# Reading a nanobody interface with carboxymuconolactone decarboxylase

The starting design is a 126-residue nanobody that sits against a mostly helical surface of a bacterial carboxymuconolactone decarboxylase. All structures and binding effects described here are computed, and none comes from a laboratory measurement.

Target sequence: MLALNPDLNSYFDKFFNESIEGGSLPEREKVVAIITSATLLNDQETLKNAVLTAKQLGFTNEEIGQVTAIAIAVSSQQLKNTLEVKTPEDNTSSSTCCQ

Starting nanobody: EVQLLESGGGLVQPGGSLRLSCAASGFDFSRAFMSWVRQAPGKGPEWVSGITSDGDDIYYADSVQGRFTISRDNSKNTLYLQMNSLRAEDTAVYYCARLRPRPFQSPEDLDTIESRGQGTLVTVSS

Modelled complex:
């Protein structure tokens, strides 16, 4: 969709480049965020490239493994929360479709 | 100062073999993603092969897969390329390169080159 709108595509490219290459977050922290995001999105190509980048930045295999494990743990906790049944006492003034 | 000094190039007949070496200094070689890049006369540069800092992951261009072997010796700060079954199309200047991998860019992309040497000429001719 964005490829069909040149102006939006240009704005996205600027946003993407500033988010990844710019800003005040140090390079090591950026690569941790990218590994986490790629793990959650199941983006294997980005994950592979980000792991290579992390190794060059001095991350150990244990550290990289922990980053991916954190992503999995957080995702699993979210799934567990989604499966929990709401109590009847937890009503709101809005829709009650999930009671 | 980063230095990459290639050696081992020369004239060889088709089907022959050569072993290229690259002596590295001025950076932590043991943490660097390293590659070989070649440039044939009148053509643009072409990525040939890459190897991760620990040697666990190795990559080849399709044009050299099965004929070339990249290796490294981190105790000697040296990168190697064993070239077998050489063809005339392998004639090029071969460069040792240090890459900076990026999460959204293939390590085969030449824009990842951080530094490279002066090159060593390989000529494959009868």
């Amino acid at each position: 969709m964005l490829a069909l709108n040149p102006d939006l595509n240009s704005y996205f490219d600027k946003f993407f480049n500033e988010s990844i290459e710019g800003g005040s977050l140090p390079e090591r922290e950026k690569v941790v965020a990218i590994i986490t995001s790629a793990t959650l999105l199941n983006d294997q190509e980005t994950l592979k490239n980000a792991v290579l980048t992390a190794k060059q930045l001095g991350f150990t295999n244990e550290e990289i493994g922990q980053v991916t494990a954190i992503a999995i743990a957080v995702s699993s906790q979210q799934l567990k929360n989604t499966l929990e049944v709401k109590t009847p006492e937890d009503n709101t003034s809005s829709s009650t479709c999930c009671q | 100062e980063v230095q990459l000094l290639e050696s081992g190039g020369g004239l060889v007949q088709p089907g022959g073999s050569l072993r290229l070496s690259c002596a590295a200094s001025g950076f932590d070689f043991s943490r660097a993603f390293m590659s070989w890049v070649r440039q044939a006369p009148g053509k643009g540069p072409e990525w040939v092969s890459g190897i991760t800092s620990d040697g666990d992951d190795i990559y080849y261009a399709d044009s050299v897969q099965g004929r070339f072997t990249i290796s490294r010796d981190n105790s000697k700060n040296t990168l190697y390329l064993q070239m077998n079954s050489l063809r005339a199309e392998d004639t090029a200047v071969y460069y040792c390169a240090r890459l900076r991998p990026r999460p959204f860019q293939s390590p085969e992309d030449l824009d990842t080159i951080e530094s490279r040497g002066q090159g060593t000429l390989v000529t494959v001719s009868s």

Numbering runs sequentially along each chain, without an antibody scheme. The binder's CDR3 loop supplies most of the interface. Its P101 rests on target L52, T53 and Q56, its P103 on target I34, A50 and T53, and its F104 on target F16, I20, I34 and T46. The loop's backbone hydrogen-bonds to target T53 and Q56, and its R100 forms a salt bridge with target E27. From CDR1, F33 leans on target L52, while D54 in CDR2 pairs with target K55.

Each variant is made from the best design so far, called the baseline, and compared with it. All swaps are in the binder.

## Y59R and P103I

On a quick computational pass, Y59R with P103I seems to hurt binding. Binder Y59 only grazes target K48 and L52, whereas P103 fits against target I34, A50 and T53. The variant cannot be placed reliably, so its contacts are unknown. Losing proline's rigidity may unsettle CDR3, but either swap could be responsible. Neither is kept.

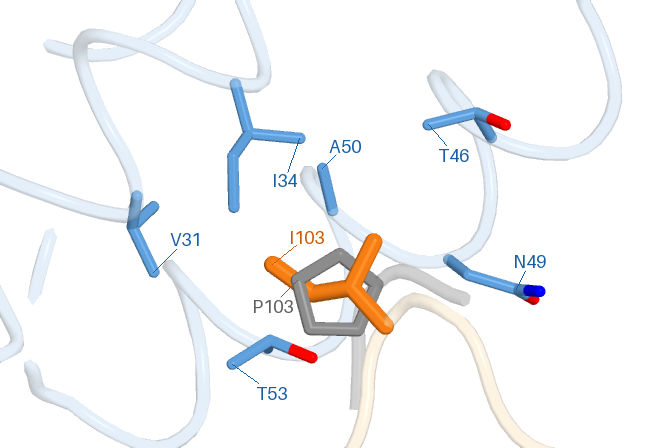
P103I near target I34, A50 and T53, with the old side chain gray, the new one orange and target residues blue. In every panel, a dashed line is a polar contact in that particular model; only those that persist from model to model count as bonds in the text.

## F33Y

In silico, the F33Y variant's affinity improves over the baseline. Tyrosine keeps the ring contact with target L52, and the position gains a backbone hydrogen bond to target Q56. Since that bond uses the main chain, the added hydroxyl may help indirectly, by changing how CDR1 settles. F33Y joins the baseline.

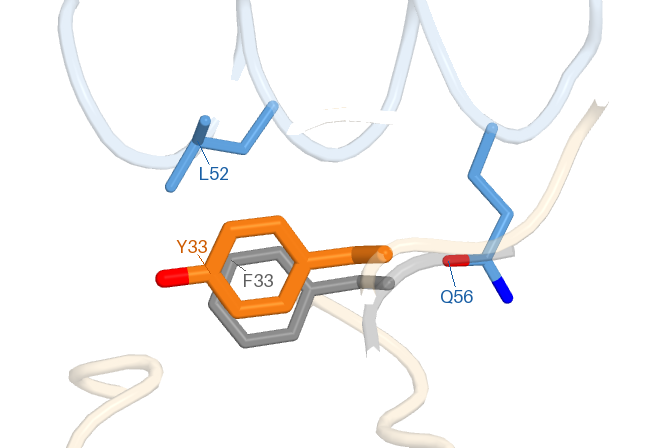
F33Y beside target L52 and Q56.

## D57Y

Applied to the baseline, D57Y is predicted to be binding-neutral. Binder D57 forms a salt bridge with target K55, while the tyrosine finds no lasting partner. Neighboring binder D56 picks up a bridge to the same lysine, which plausibly offsets the loss. The swap is not kept.

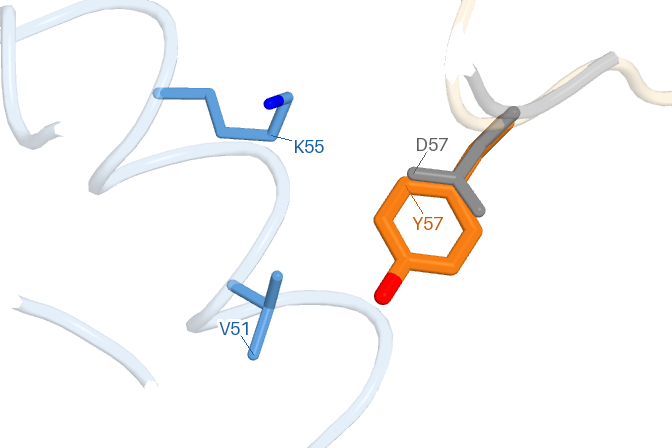
D57Y with target V51 and K55.

## L99R

Set against the baseline, the L99R variant has far inferior predicted binding. Binder L99 hydrogen-bonds to target Q56 through its backbone, which arginine could also do in principle, yet no dependable bound arrangement emerges. A charge may be poorly tolerated in this part of CDR3. The baseline stands.

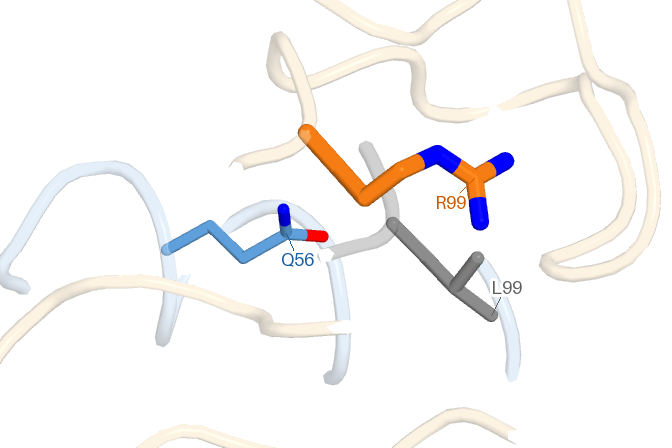
L99R beside target Q56.

## R100Y, P101S and S106G

Checked in silico, R100Y with P101S and S106G looks like a major downgrade. The swaps remove the charge that pairs with target E27, the proline lying across target L52, T53 and Q56, and a serine that brushes target N49. The variant's placement is uncertain. A more flexible loop could add to the cost, though the effects cannot be separated. All are dropped.

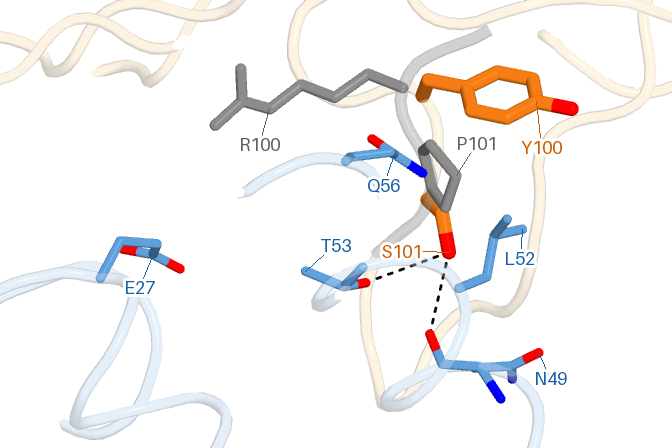
R100Y and P101S with target E27, L52, T53 and Q56.

## T52E, D56H and E114N

Under T52E, D56H and E114N, modelled binding is severely impaired. In the baseline, binder T52 rests on target K55, binder D56 hydrogen-bonds to target N61, and binder E114 skims target Q56. The new contacts cannot be established. Larger side chains may crowd CDR2, but that is only an inference, and the baseline is unchanged.

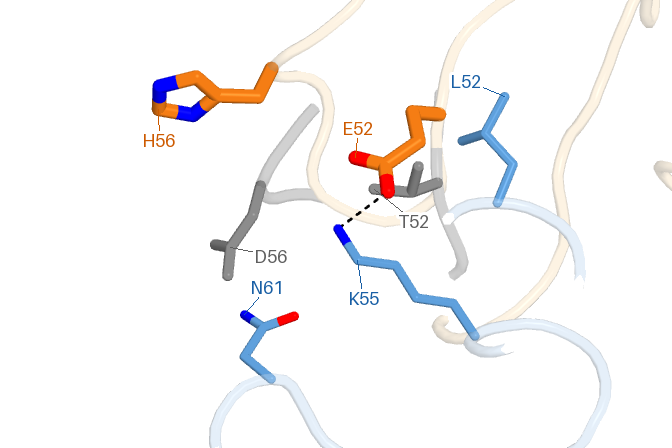
T52E and D56H near target L52, K55 and N61.

## F104P

A quick look at the prediction suggests that F104P hurts binding badly. Binder F104 fills the largely hydrophobic patch of target F16, I20, I34 and T46, and the variant finds no convincing fit. Proline offers much less surface and restricts the backbone, either of which could explain the loss. Phenylalanine stays.

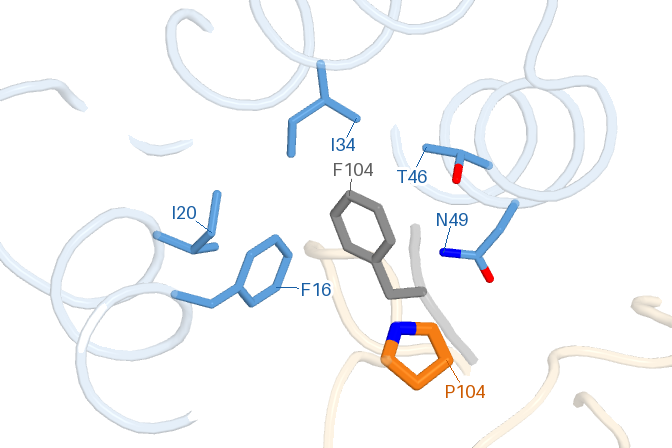
F104P among target F16, I20, I34 and T46.

## Y33Q and D54R

With Y33Q and D54R, computed affinity declines sharply relative to the baseline. Binder Y33 contacts target L52 and Q56, while binder D54 pairs with target K55 and hydrogen-bonds to target N61. No trustworthy complex results. Removing a ring and putting a positive charge near a lysine are both plausible costs. The pair is discarded.

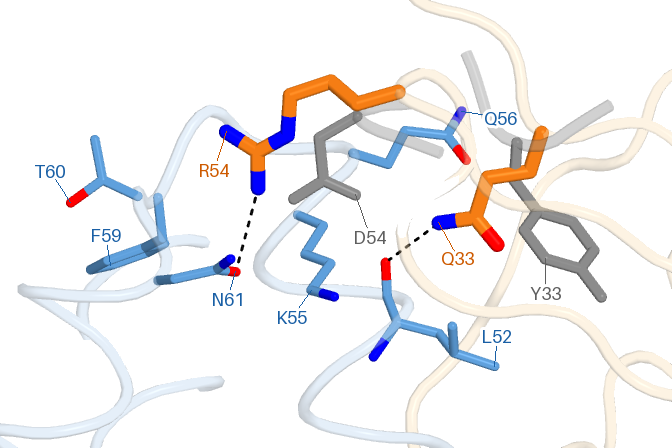
Y33Q and D54R with target L52, K55, Q56 and N61.

## A32M and F104R

Added to the baseline, A32M and F104R are predicted to disfavor binding strongly. Binder A32 has only a glancing contact with target Q56, so suspicion falls on replacing F104 with a charged residue at the hydrophobic patch. With paired swaps and no reliable structure, however, the methionine cannot be cleared. Neither carries forward.

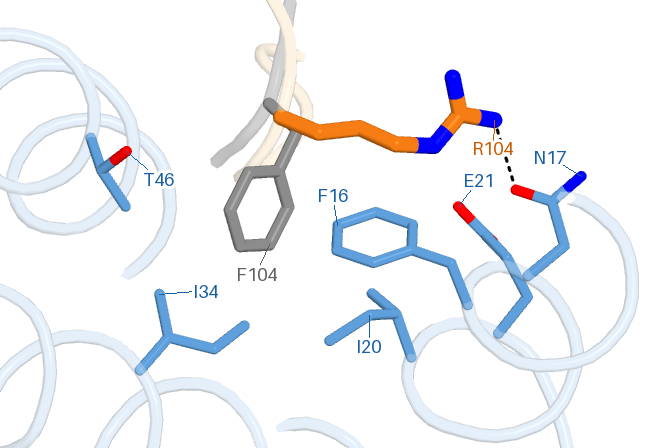
F104R near target F16, I20, E21, I34 and T46.

## T52S, D57Y and T112L

The variant carrying T52S, D57Y and T112L is compared with the baseline, and its predicted binding is superior. Binder S52 only brushes target L52 and K55, where threonine pressed on the lysine, and binder Y57 now lies against target V51 and L52. Binder D56 takes over the bridge to target K55. Elsewhere, binder Q105 gains a backbone hydrogen bond to target N49, and binder Y59 loses its contact with target K48. Position 112 has no stable target contact before or after.

Because D57Y alone is neutral, its surroundings appear to matter. The smaller serine may give the ring room, although no variant isolates that effect. All three swaps enter the baseline.

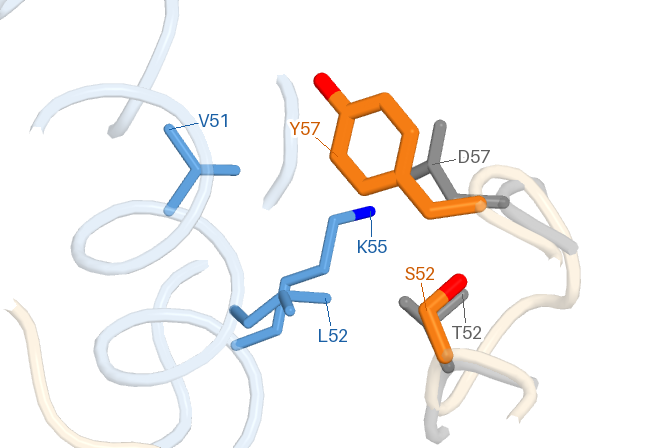
T52S and D57Y with target V51, L52 and K55.

## D54T

Examined computationally, D54T looks like a downgrade. Binder D54 nestles against target K55, forms a salt bridge with it and hydrogen-bonds to target N61. Threonine manages only a hydrogen bond to the lysine. A neutral hydroxyl seems an incomplete substitute for the carboxylate, so aspartate remains.

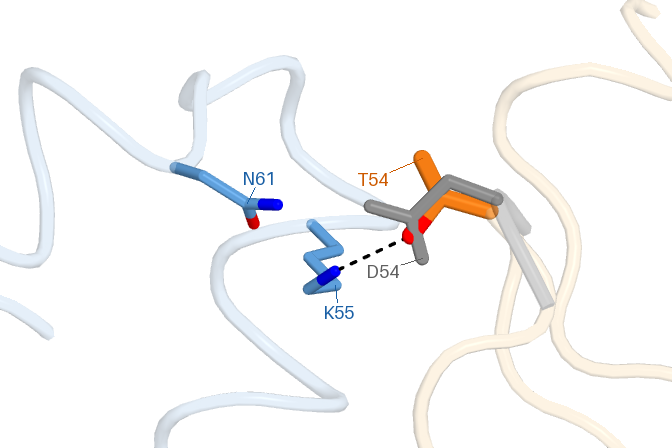
D54T beside target K55 and N61.

## L99F and E108N

Under L99F and E108N, predicted binding is improved. Binder F99 retains the backbone hydrogen bond to target Q56, and position 108 makes no persistent target contact in either form. The contacts therefore do not explain the gain, and neither swap can claim it alone. Both join the baseline.

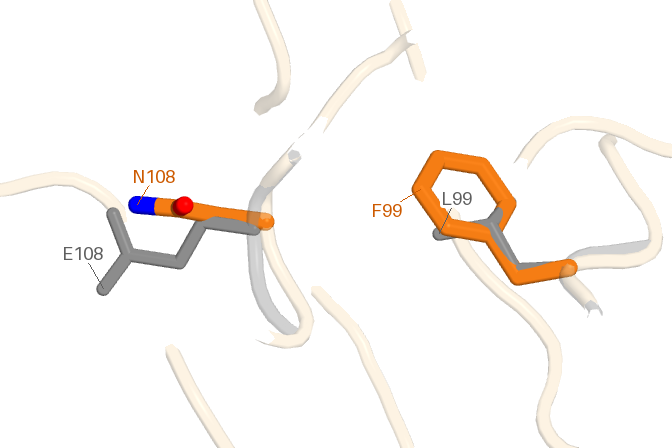
L99F and E108N, with no target residue close enough to be drawn.

## Y33K, S53G and P103Y

On a quick computational pass, Y33K with S53G and P103Y seems to hurt binding greatly. The binder gives up its ring on target L52, a faint serine contact with target K55, and its proline against target I34, A50 and T53. Where the variant would sit is unclear. Lysine may suit the leucine poorly, or tyrosine may overfill the proline's space. None is kept.

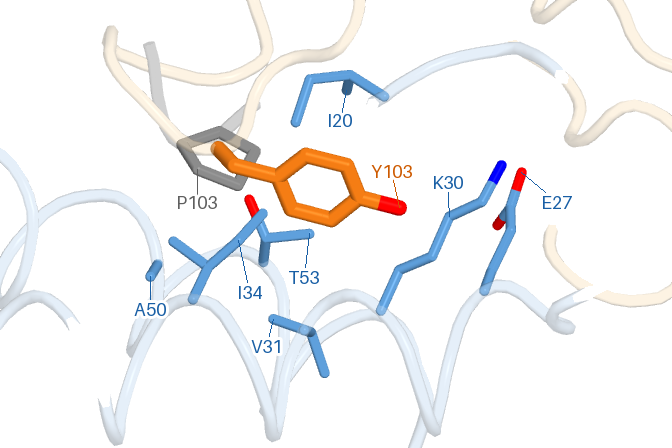
P103Y near target I34, A50 and T53.

## S53N, Q105S and E114D

In silico, affinity with S53N, Q105S and E114D is on par with the baseline. Binder N53 still grazes target K55, and binder S105 keeps the hydrogen bond to target N49, as a main-chain interaction reasonably might. Binder D114 lacks the earlier light touch on target Q56. Binder R31 and P107 also lose their contacts with target G58 and L52, respectively, without an evident net cost. The baseline is retained.

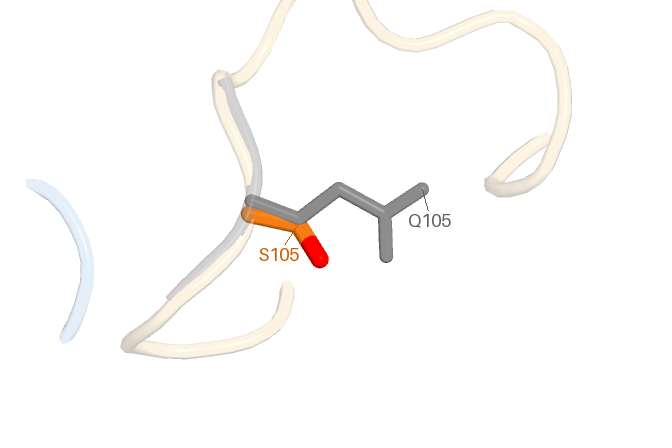
Q105S, with no target residue near enough to be shown.

## D56Y and F104V

Applied to the baseline, D56Y and F104V are expected to disfavor binding heavily. One swap removes a charged partner of target K55, and the other shrinks the side chain covering target F16, I20, I34 and T46. The variant has no well-defined placement. Valine is hydrophobic but may be too short, though the lost salt bridge could also matter. Both are dropped.

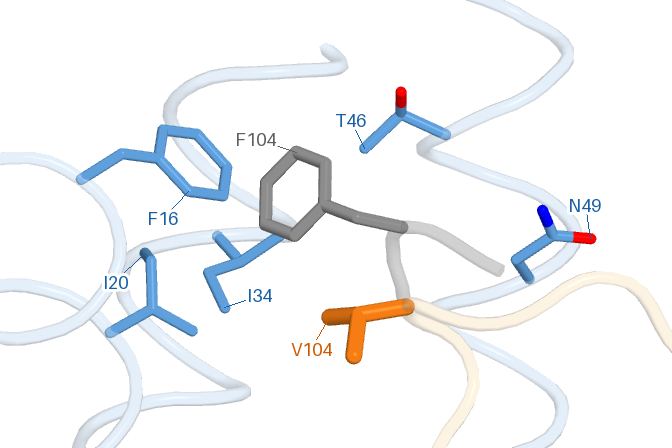
F104V laid onto the earlier design's pose, with target F16, I20, I34 and T46.

## R31T

Set against the baseline, R31T shows far inferior modelled binding. Binder R31 lies on target G58, in a loop, whereas threonine just reaches target Q56. The change spreads: binder Y33 trades its backbone bond to target Q56 for packing there and a hydrogen bond to the backbone of target L52. Binder D54 loses its bond to target N61, and binder Y57 leaves target K48.

The preceding variant loses the target G58 contact without a net penalty, so this wider rearrangement may be the larger cost. Arginine stays.

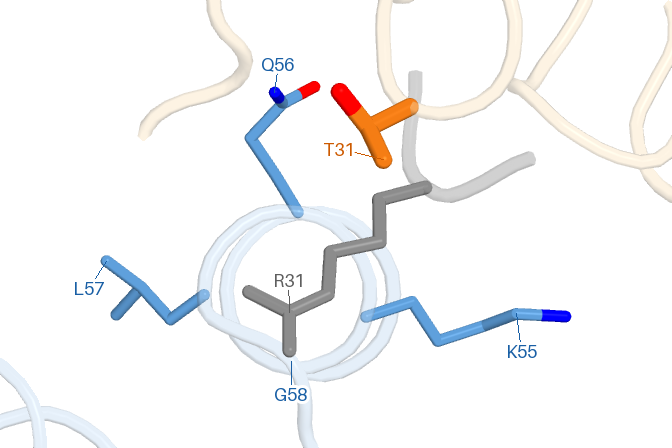
R31T with target K55, Q56, L57 and G58.

## R31Y

Checked in silico, R31Y looks like a wash. Tyrosine rests on target G58 just as arginine does. Taken with R31T, this suggests that reach and surface matter more here than positive charge. The baseline keeps R31.

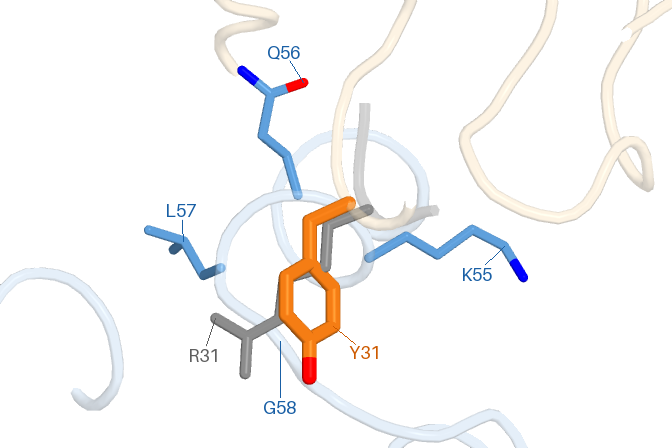
R31Y with target K55, Q56, L57 and G58.

## R100I, P103N and S106L

Under R100I, P103N and S106L, predicted binding is greatly impaired. Isoleucine cannot form the salt bridge to target E27, asparagine replaces the proline on target I34, A50 and T53, and leucine adds bulk where serine skims target N49. Any of these could contribute, and no credible complex is available to distinguish them. The swaps are discarded.

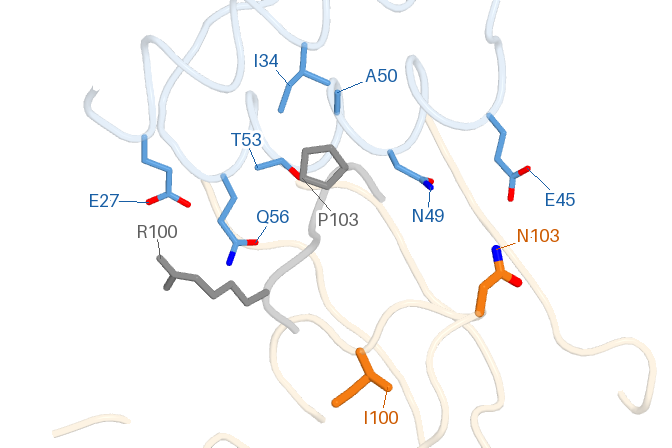
R100I and P103N laid onto the earlier design's pose, with target E27, I34, A50 and T53.

## The resulting design

The best design carries F33Y, T52S, D57Y, L99F, E108N and T112L. Its predicted binding is far better than the starting design's, although confidence in the modelled interface is only moderate.

Final nanobody: EVQLLESGGGLVQPGGSLRLSCAASGFDFSRAYMSWVRQAPGKGPEWVSGISSDGDYIYYADSVQGRFTISRDNSKNTLYLQMNSLRAEDTAVYYCARFRPRPFQSPNDLDLIESRGQGTLVTVSS

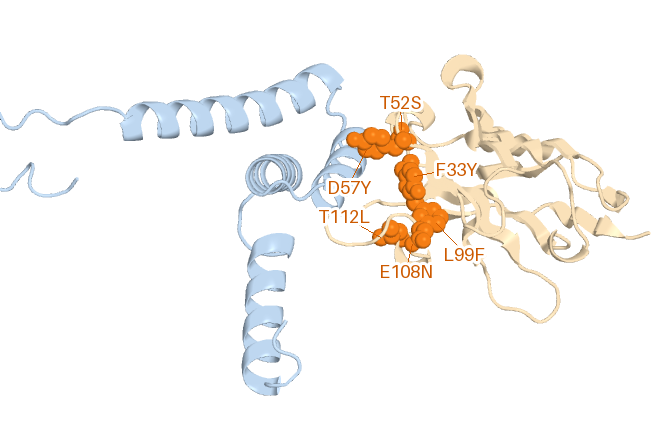
The whole final complex, with the target pale blue, the binder pale orange and side chains that differ from the start as orange spheres.

## What this target wants

The predictions favor an intact CDR3 core: a large aromatic at binder 104 for target F16, I20, I34 and T46, and compact prolines at binder 101 and 103 around target T53. Binder R100 and R102 supply positive charges for target E27 and E21, while the loop's backbone bonds to target N49, T53 and Q56. Within positions 100 to 104, only F104 is tested alone, so its case is the firmest. Binder 99 appears to prefer a hydrophobic side chain.

Around that core, the predictions favor aspartates at binder 54 and 56 facing target K55, and tyrosines at binder 33, 57 and 59 around target L52, with Y57 perhaps helped by a small residue at binder 52. Binder 31 accepts a long or broad side chain near target G58.

They disfavor shrinking or charging binder 104, arginine at 99, threonine at 31 and removing the negative charge at 54. Every variant that replaces binder P101 or P103 also has poorer predicted binding, although always in company with other swaps.